Minibinder variants against Nosema sorting nexin-3

The target was sorting nexin-3 from Nosema, possibly a single domain of the protein.

Target sequence: MNILLETSISKTFCKNNKYTLYEIVCITNLPTKKNCFFKVHKRYSDFYVLHGKIKMHLKNLPPFPKKKYFKMDYSTITERMIMFDGYLRYLCHMVISNNITDECKALITSFLNIDSISLDK

Starting binder: MERVNAKGMTDEEMDEIIEEELAEARRLGIGAFSDIARRNSKRYPDGDEFLERLFAALIKEMEEMEKQ

Predicted complex (target, then binder):
Amino acid sequence: MNILLETSISKTFCKNNKYTLYEIVCITNLPTKKNCFFKVHKRYSDFYVLHGKIKMHLKNLPPFPKKKYFKMDYSTITERMIMFDGYLRYLCHMVISNNITDECKALITSFLNIDSISLDK
Amino acid sequence: MERVNAKGMTDEEMDEIIEEELAEARRLGIGAFSDIARRNSKRYPDGDEFLERLFAALIKEMEEMEKQ
Repeated sequence: MNILLETSISKTFCKNNKYTLYEIVCITNLPTKKNCFFKVHKRYSDFYVLHGKIKMHLKNLPPFPKKKYFKMDYSTITERMIMFDGYLRYLCHMVISNNITDECKALITSFLNIDSISLDK
Repeated sequence: MERVNAKGMTDEEMDEIIEEELAEARRLGIGAFSDIARRNSKRYPDGDEFLERLFAALIKEMEEMEKQ
């Protein structure tokens, strides 16, 4: 059986006029997830923490957007949405191709609210 | 009796759209599920229930195709 794990980011929300939440649409057939279609909401700092952990395990990651210390504008939000979309698509590809460590796989699936993937016995 | 979900689609309309997607998948293979989600979310706003039904059907179809 082929493993399916795909994500898409096409929508954002402004939380309390303070930061942007990115809506991650997730589609999966992983047995540790009850619903095949679900949504996860993450902010820039959540992605930043994930990136810091992942880059210890993977080389050649897609571009990651820089921190900004000043007011966010719509062009920055749009750019980040596109970059996070590509970033997560790459990570999901690495998960389903099984070319990464179980630890790295767990970091990615945990970020998406999916229980740890165990190899079939 | 016609039943309409919160998005204005009847069960029959949803079934027809789902069957069209399944037929295309059988002919061409299933493309990126995220692309399917994006085009159907644009066409059917607030259609999360429909999308869940659609993806459950597409995943079942994918699994059946793999058995062959």

All structures and outcomes described here came from computation, and none was measured in an experiment.

Variant 1. The replacements F55I and E66I, made together in the starting binder, lowered predicted affinity. In helix 3, F55 had rested against target I27 and F37, while E66 had hydrogen-bonded to target N2. Isoleucine offers less surface than phenylalanine and has no hydrogen-bonding side chain, so either change could have mattered. The variant could not be placed reliably on the target, and the starting binder remained the template, the best design so far.

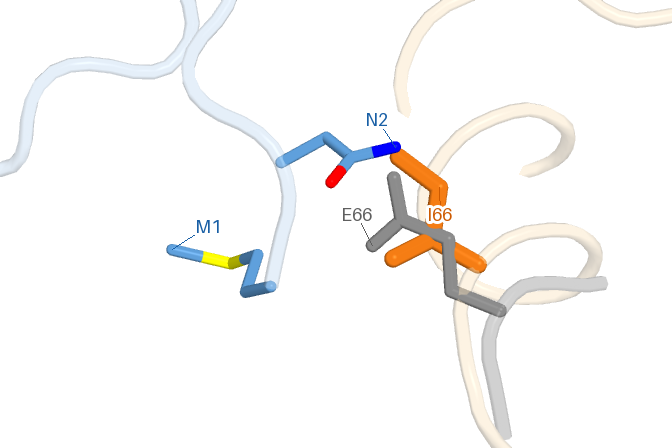
E66I near target M1 and N2, overlaid on the template's pose, with the old side chain gray, the new one orange and target residues blue. Here and below, any dashes link polar atoms that lie close in one sampled model; the description keeps to bonds found in a majority of the models.

Variant 2. D48F with F55W was predicted to diminish binding sharply. Binder D48 had lain against target F37 and formed a salt bridge with K39, which phenylalanine cannot make. Tryptophan may also have been too bulky for the space beside target I27 and F37. No dependable pose emerged, and the two effects could not be separated.

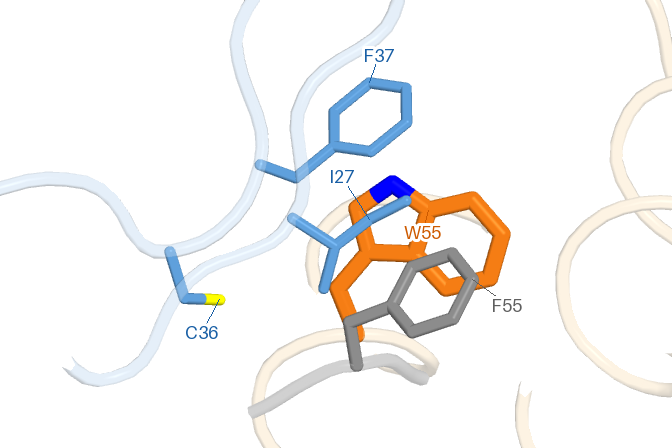
F55W overlaid on the template's pose, beside target I27, C36 and F37.

Variant 3. With D48H, computed binding went up. Histidine kept the contact with target F37 but gave up the salt bridge to K39, and the binder shifted. In helix 2, I30 now met target N2, S34 packed against E6, and D35 paired with R89, while F33 lost its packing on L4 and I27 and its backbone hydrogen bond to E6. The gain may have come from this new seating more than from histidine itself. This variant became the template.

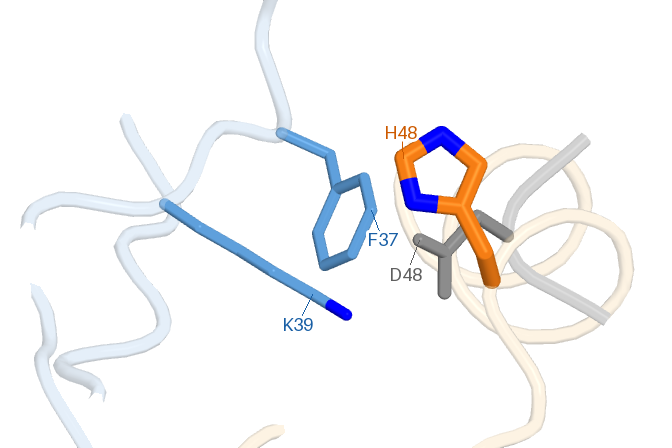
D48H with target F37 and K39.

Variant 4. F33E was expected to reduce affinity greatly. Binder F33 no longer had a stable contact with the target, yet the glutamate variant gave no trustworthy pose. One possibility is that the ring supported the binder's own hydrophobic core, where a charge would be poorly tolerated.

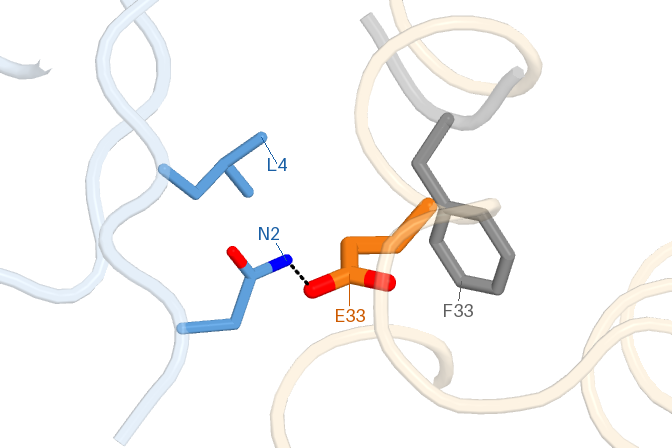
F33E near target N2 and L4.

Variant 5. The pair S34P and P45A ranked better in the prediction. Binder S34 had touched target E6, and proline extended that contact to L4, a suitable neighbour for its nonpolar ring. Loop position 45 only grazed target S10, K11 and K39 with either residue, and its faint contact with E23 disappeared. Elsewhere, binder K42 settled against target S8, and R38 lost a salt bridge to E6. Neither replacement could be credited alone, and both were carried forward.

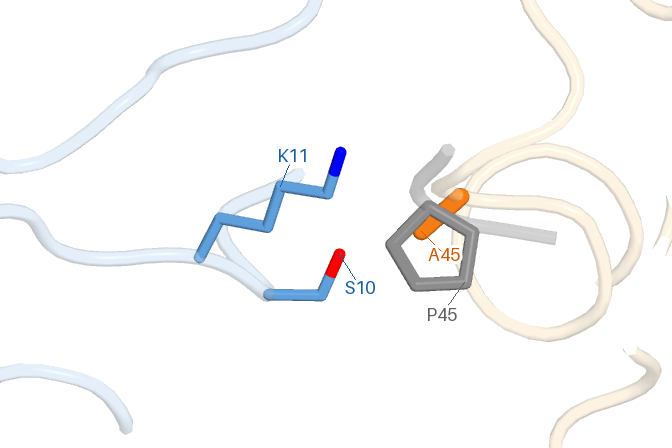
P45A near target S10 and K11.

Variant 6. H48D, a return to the original residue, was predicted to boost binding. Aspartate stayed against target F37 and restored the salt bridge to K39. Binder M62 also gained contact with target N2, while E52 left F37. Since the opposite replacement had helped in variant 3, the preference at position 48 apparently depended on the pose and the surrounding sequence. The template now carried P34, A45 and D48.

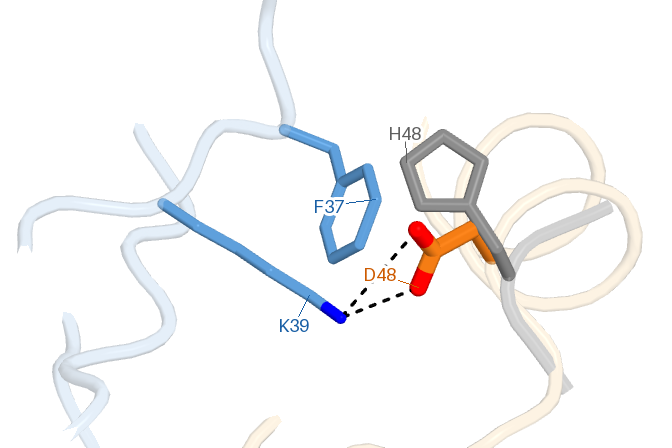
H48D with target F37 and K39.

Variant 7. F33E, tried on this newer template, again sent computed binding far down. Binder F33 had only brushed target L4, so lost contact hardly explained the result, and the variant's position on the target was uncertain. The repeat was consistent with a structural role for the ring within the binder.

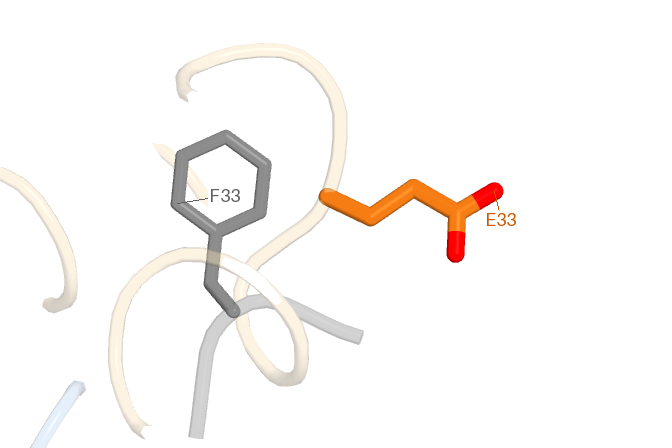
F33E overlaid on the template's pose, with no target residue close enough to be drawn.

Variant 8. A6S left predicted affinity essentially unchanged. Neither alanine nor serine at this binder loop position engaged the target consistently, so the added hydroxyl had no evident partner there. The template was kept.

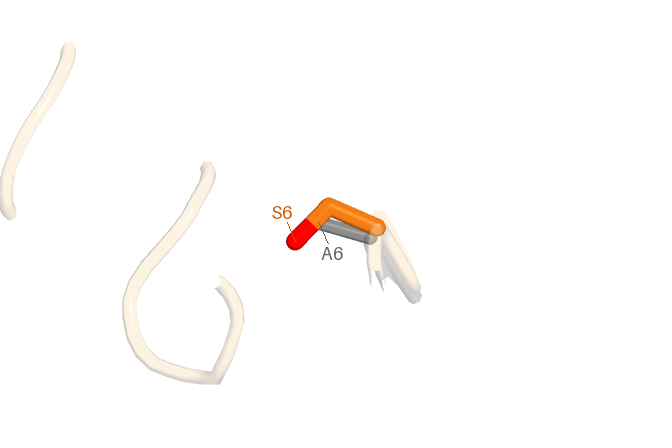
A6S, with no target residue near enough to show.

Variant 9. P34S combined with G47N ranked about level with the template in the prediction. Serine kept the contact with target E6 but lost that with L4, and binder loop position 47 made no lasting target contact before or after. Unless N47 compensated, proline's extra packing was worth little here. Neither replacement was retained.

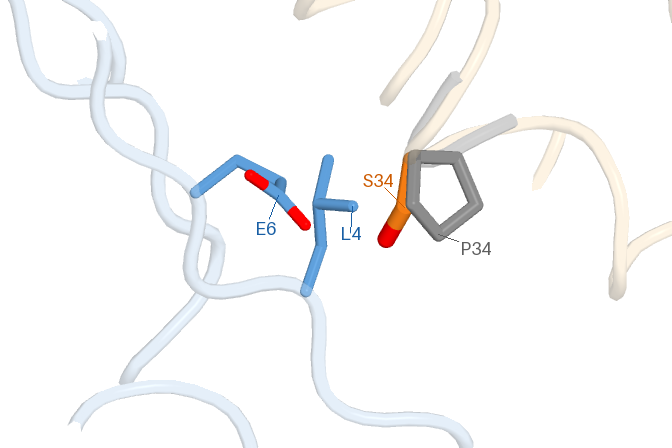
P34S beside target L4 and E6.

Variant 10. E49K made no real difference to computed binding. Although it neighboured D48 in helix 3, binder position 49 had no persistent target partner with either charge, which probably explains why the reversal was tolerated. E49 stayed in the template.

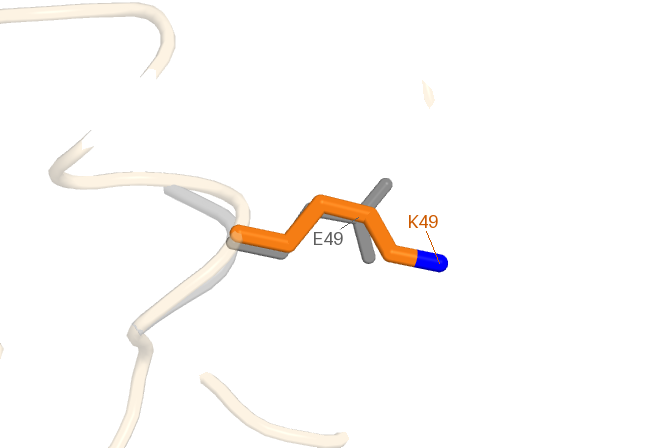
E49K, with no target residue within drawing range.

Variant 11. R38L was predicted to diminish binding severely. From helix 2, R38 had hydrogen-bonded to the backbone of target T7, formed a salt bridge with D85 and packed against R89. Leucine kept only the packing. The binder's D35 and D46 also lost their salt bridges to target R89 and K11, and K42 came away from S8. Arginine thus seemed to anchor a wider polar network, a benefit that outweighed any repulsion from the nearby positive charge of R89.

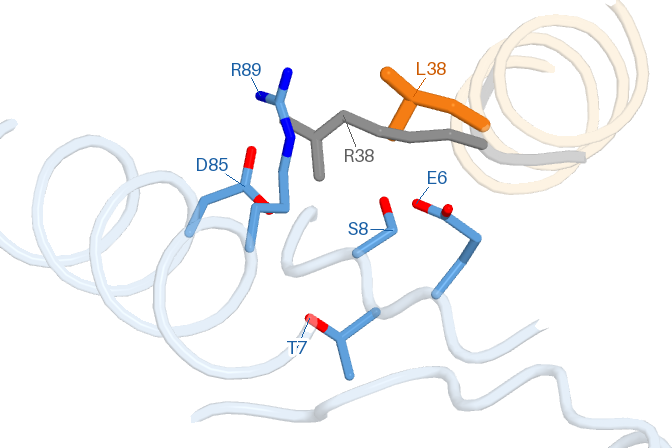
R38L among target E6, T7, S8, D85 and R89.

Variant 12. With L51Y, predicted affinity stayed about where it was. Tyrosine lay against target F37 as leucine had, so this helix 3 position appeared to have room for an aromatic ring. The salt bridge from binder D46 to target K11 was lost, without an evident net cost. The replacement was not adopted.

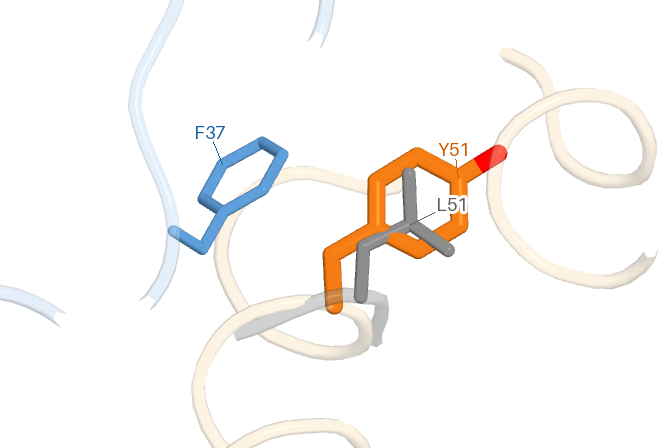
L51Y against target F37.

Variant 13. D46N was expected to reduce affinity. In the loop before helix 3, D46 had paired with target K11, whereas asparagine, similar in size but neutral, held no regular contact. This suggested that the charge was useful, although variant 12 had lost the same bridge without a clear penalty.

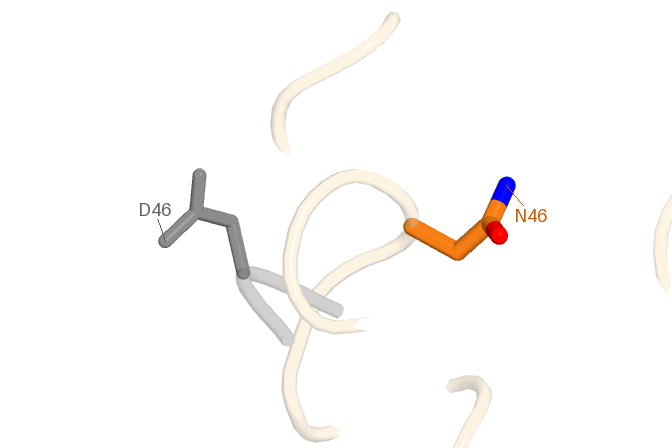
D46N, with the earlier binder overlaid on the new pose and no target residue close enough to be drawn.

Variant 14. When A6S was combined with E21I, predicted affinity was much lower. Neither binder position had been in steady contact with the target, and no reliable pose was found for the variant. A6S alone had been neutral on this template, which pointed to E21I or to the combination. Losing the glutamate may have disturbed helix 1 or its packing, but the interface contacts offered no explanation.

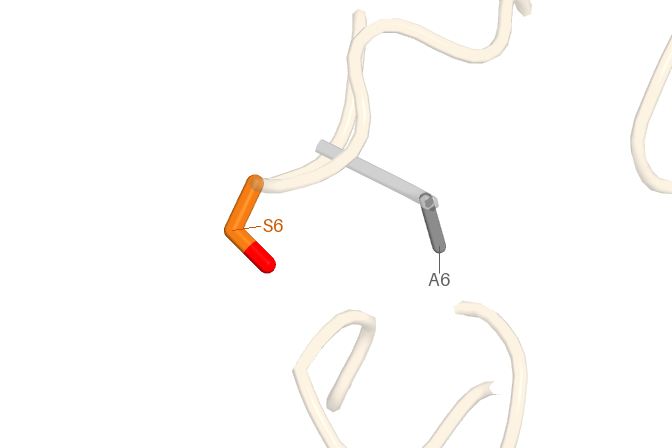
A6S overlaid on the template's pose, with no target residue near enough to show.

Variant 15. Computed binding went down steeply with D46E. Glutamate still formed the salt bridge to target K11, so the contacts did not account for the drop. Together with variant 13, this suggested that the binder's loop favored both the charge and the short reach of aspartate, perhaps to hold its own shape.

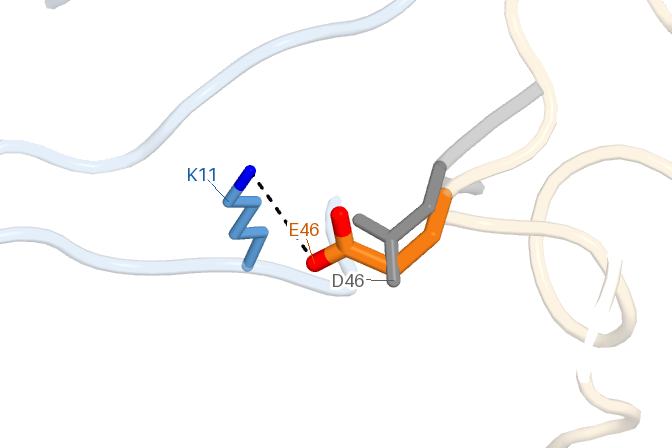
D46E with target K11.

Variant 16. E66Q ranked worse in the prediction. Near the end of helix 3, E66 had packed against target M1 and N2 and hydrogen-bonded to both the backbone and the side chain of N2. Glutamine merely touched N2, and binder M62 lost its contact with that residue. The carboxylate was probably the better hydrogen-bond acceptor for holding the target's N-terminus.

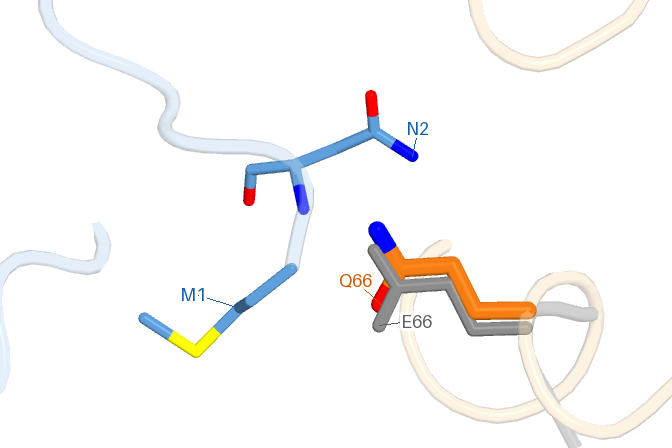
E66Q beside target M1 and N2.

Variant 17. L51I was expected to reduce affinity substantially. Isoleucine still touched target F37, leaving no lost contact to explain the result. Because both leucine and tyrosine were accepted here, the likely difficulty was branching at the beta carbon, which suits a helix less well and changes how the side chain packs.

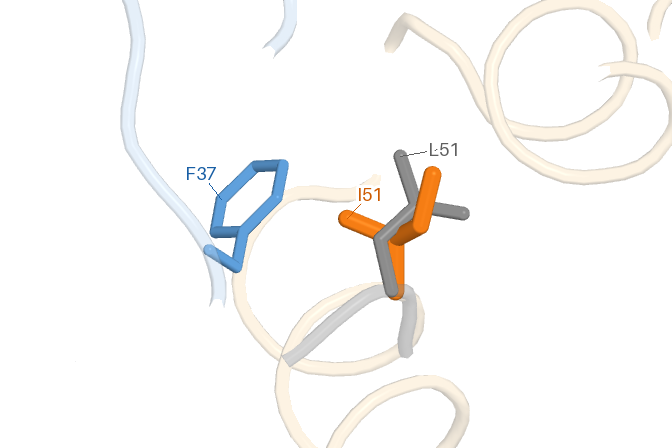
L51I against target F37.

The best design overall was variant 6, which differed from the start only by S34P and P45A. It ranked far better than the starting binder in predicted binding, and its interface was modelled with confidence.

Final binder: MERVNAKGMTDEEMDEIIEEELAEARRLGIGAFPDIARRNSKRYADGDEFLERLFAALIKEMEEMEKQ

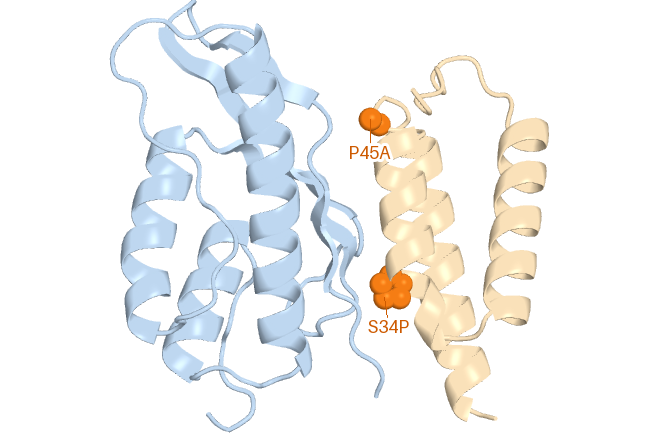
The whole final complex, with the target pale blue, the binder pale orange and the side chains that differ from the start shown as orange spheres.

On helix 3, the predictions favored a hydrophobic face flanked by acids. Binder L51 and F55 covered target F37, F55 also reached I27, and I59 sat against L4, N29 and C36. Position 51 accepted leucine or tyrosine, while position 55 was varied only in pairs and I59 was not varied. The preferred acids were aspartate at 46 for target K11, aspartate at 48 for K39 in the final setting, and glutamate at 66 for M1 and N2.

On helix 2, the predictions favored arginine at 38, reaching target D85 and the T7 backbone. Around it, binder D35 paired with target R89, K42 paired with D85, and S41 hydrogen-bonded to S8, though these were not tested individually. Position 34 appeared to accept proline or serine beside target E6.

The predictions argued against leucine at binder position 38, isoleucine at 51, a longer or neutral residue at 46, and glutamine at 66. They also disfavored glutamate at 33 and probably isoleucine at 21, so positions with little or no target contact were not automatically free to change.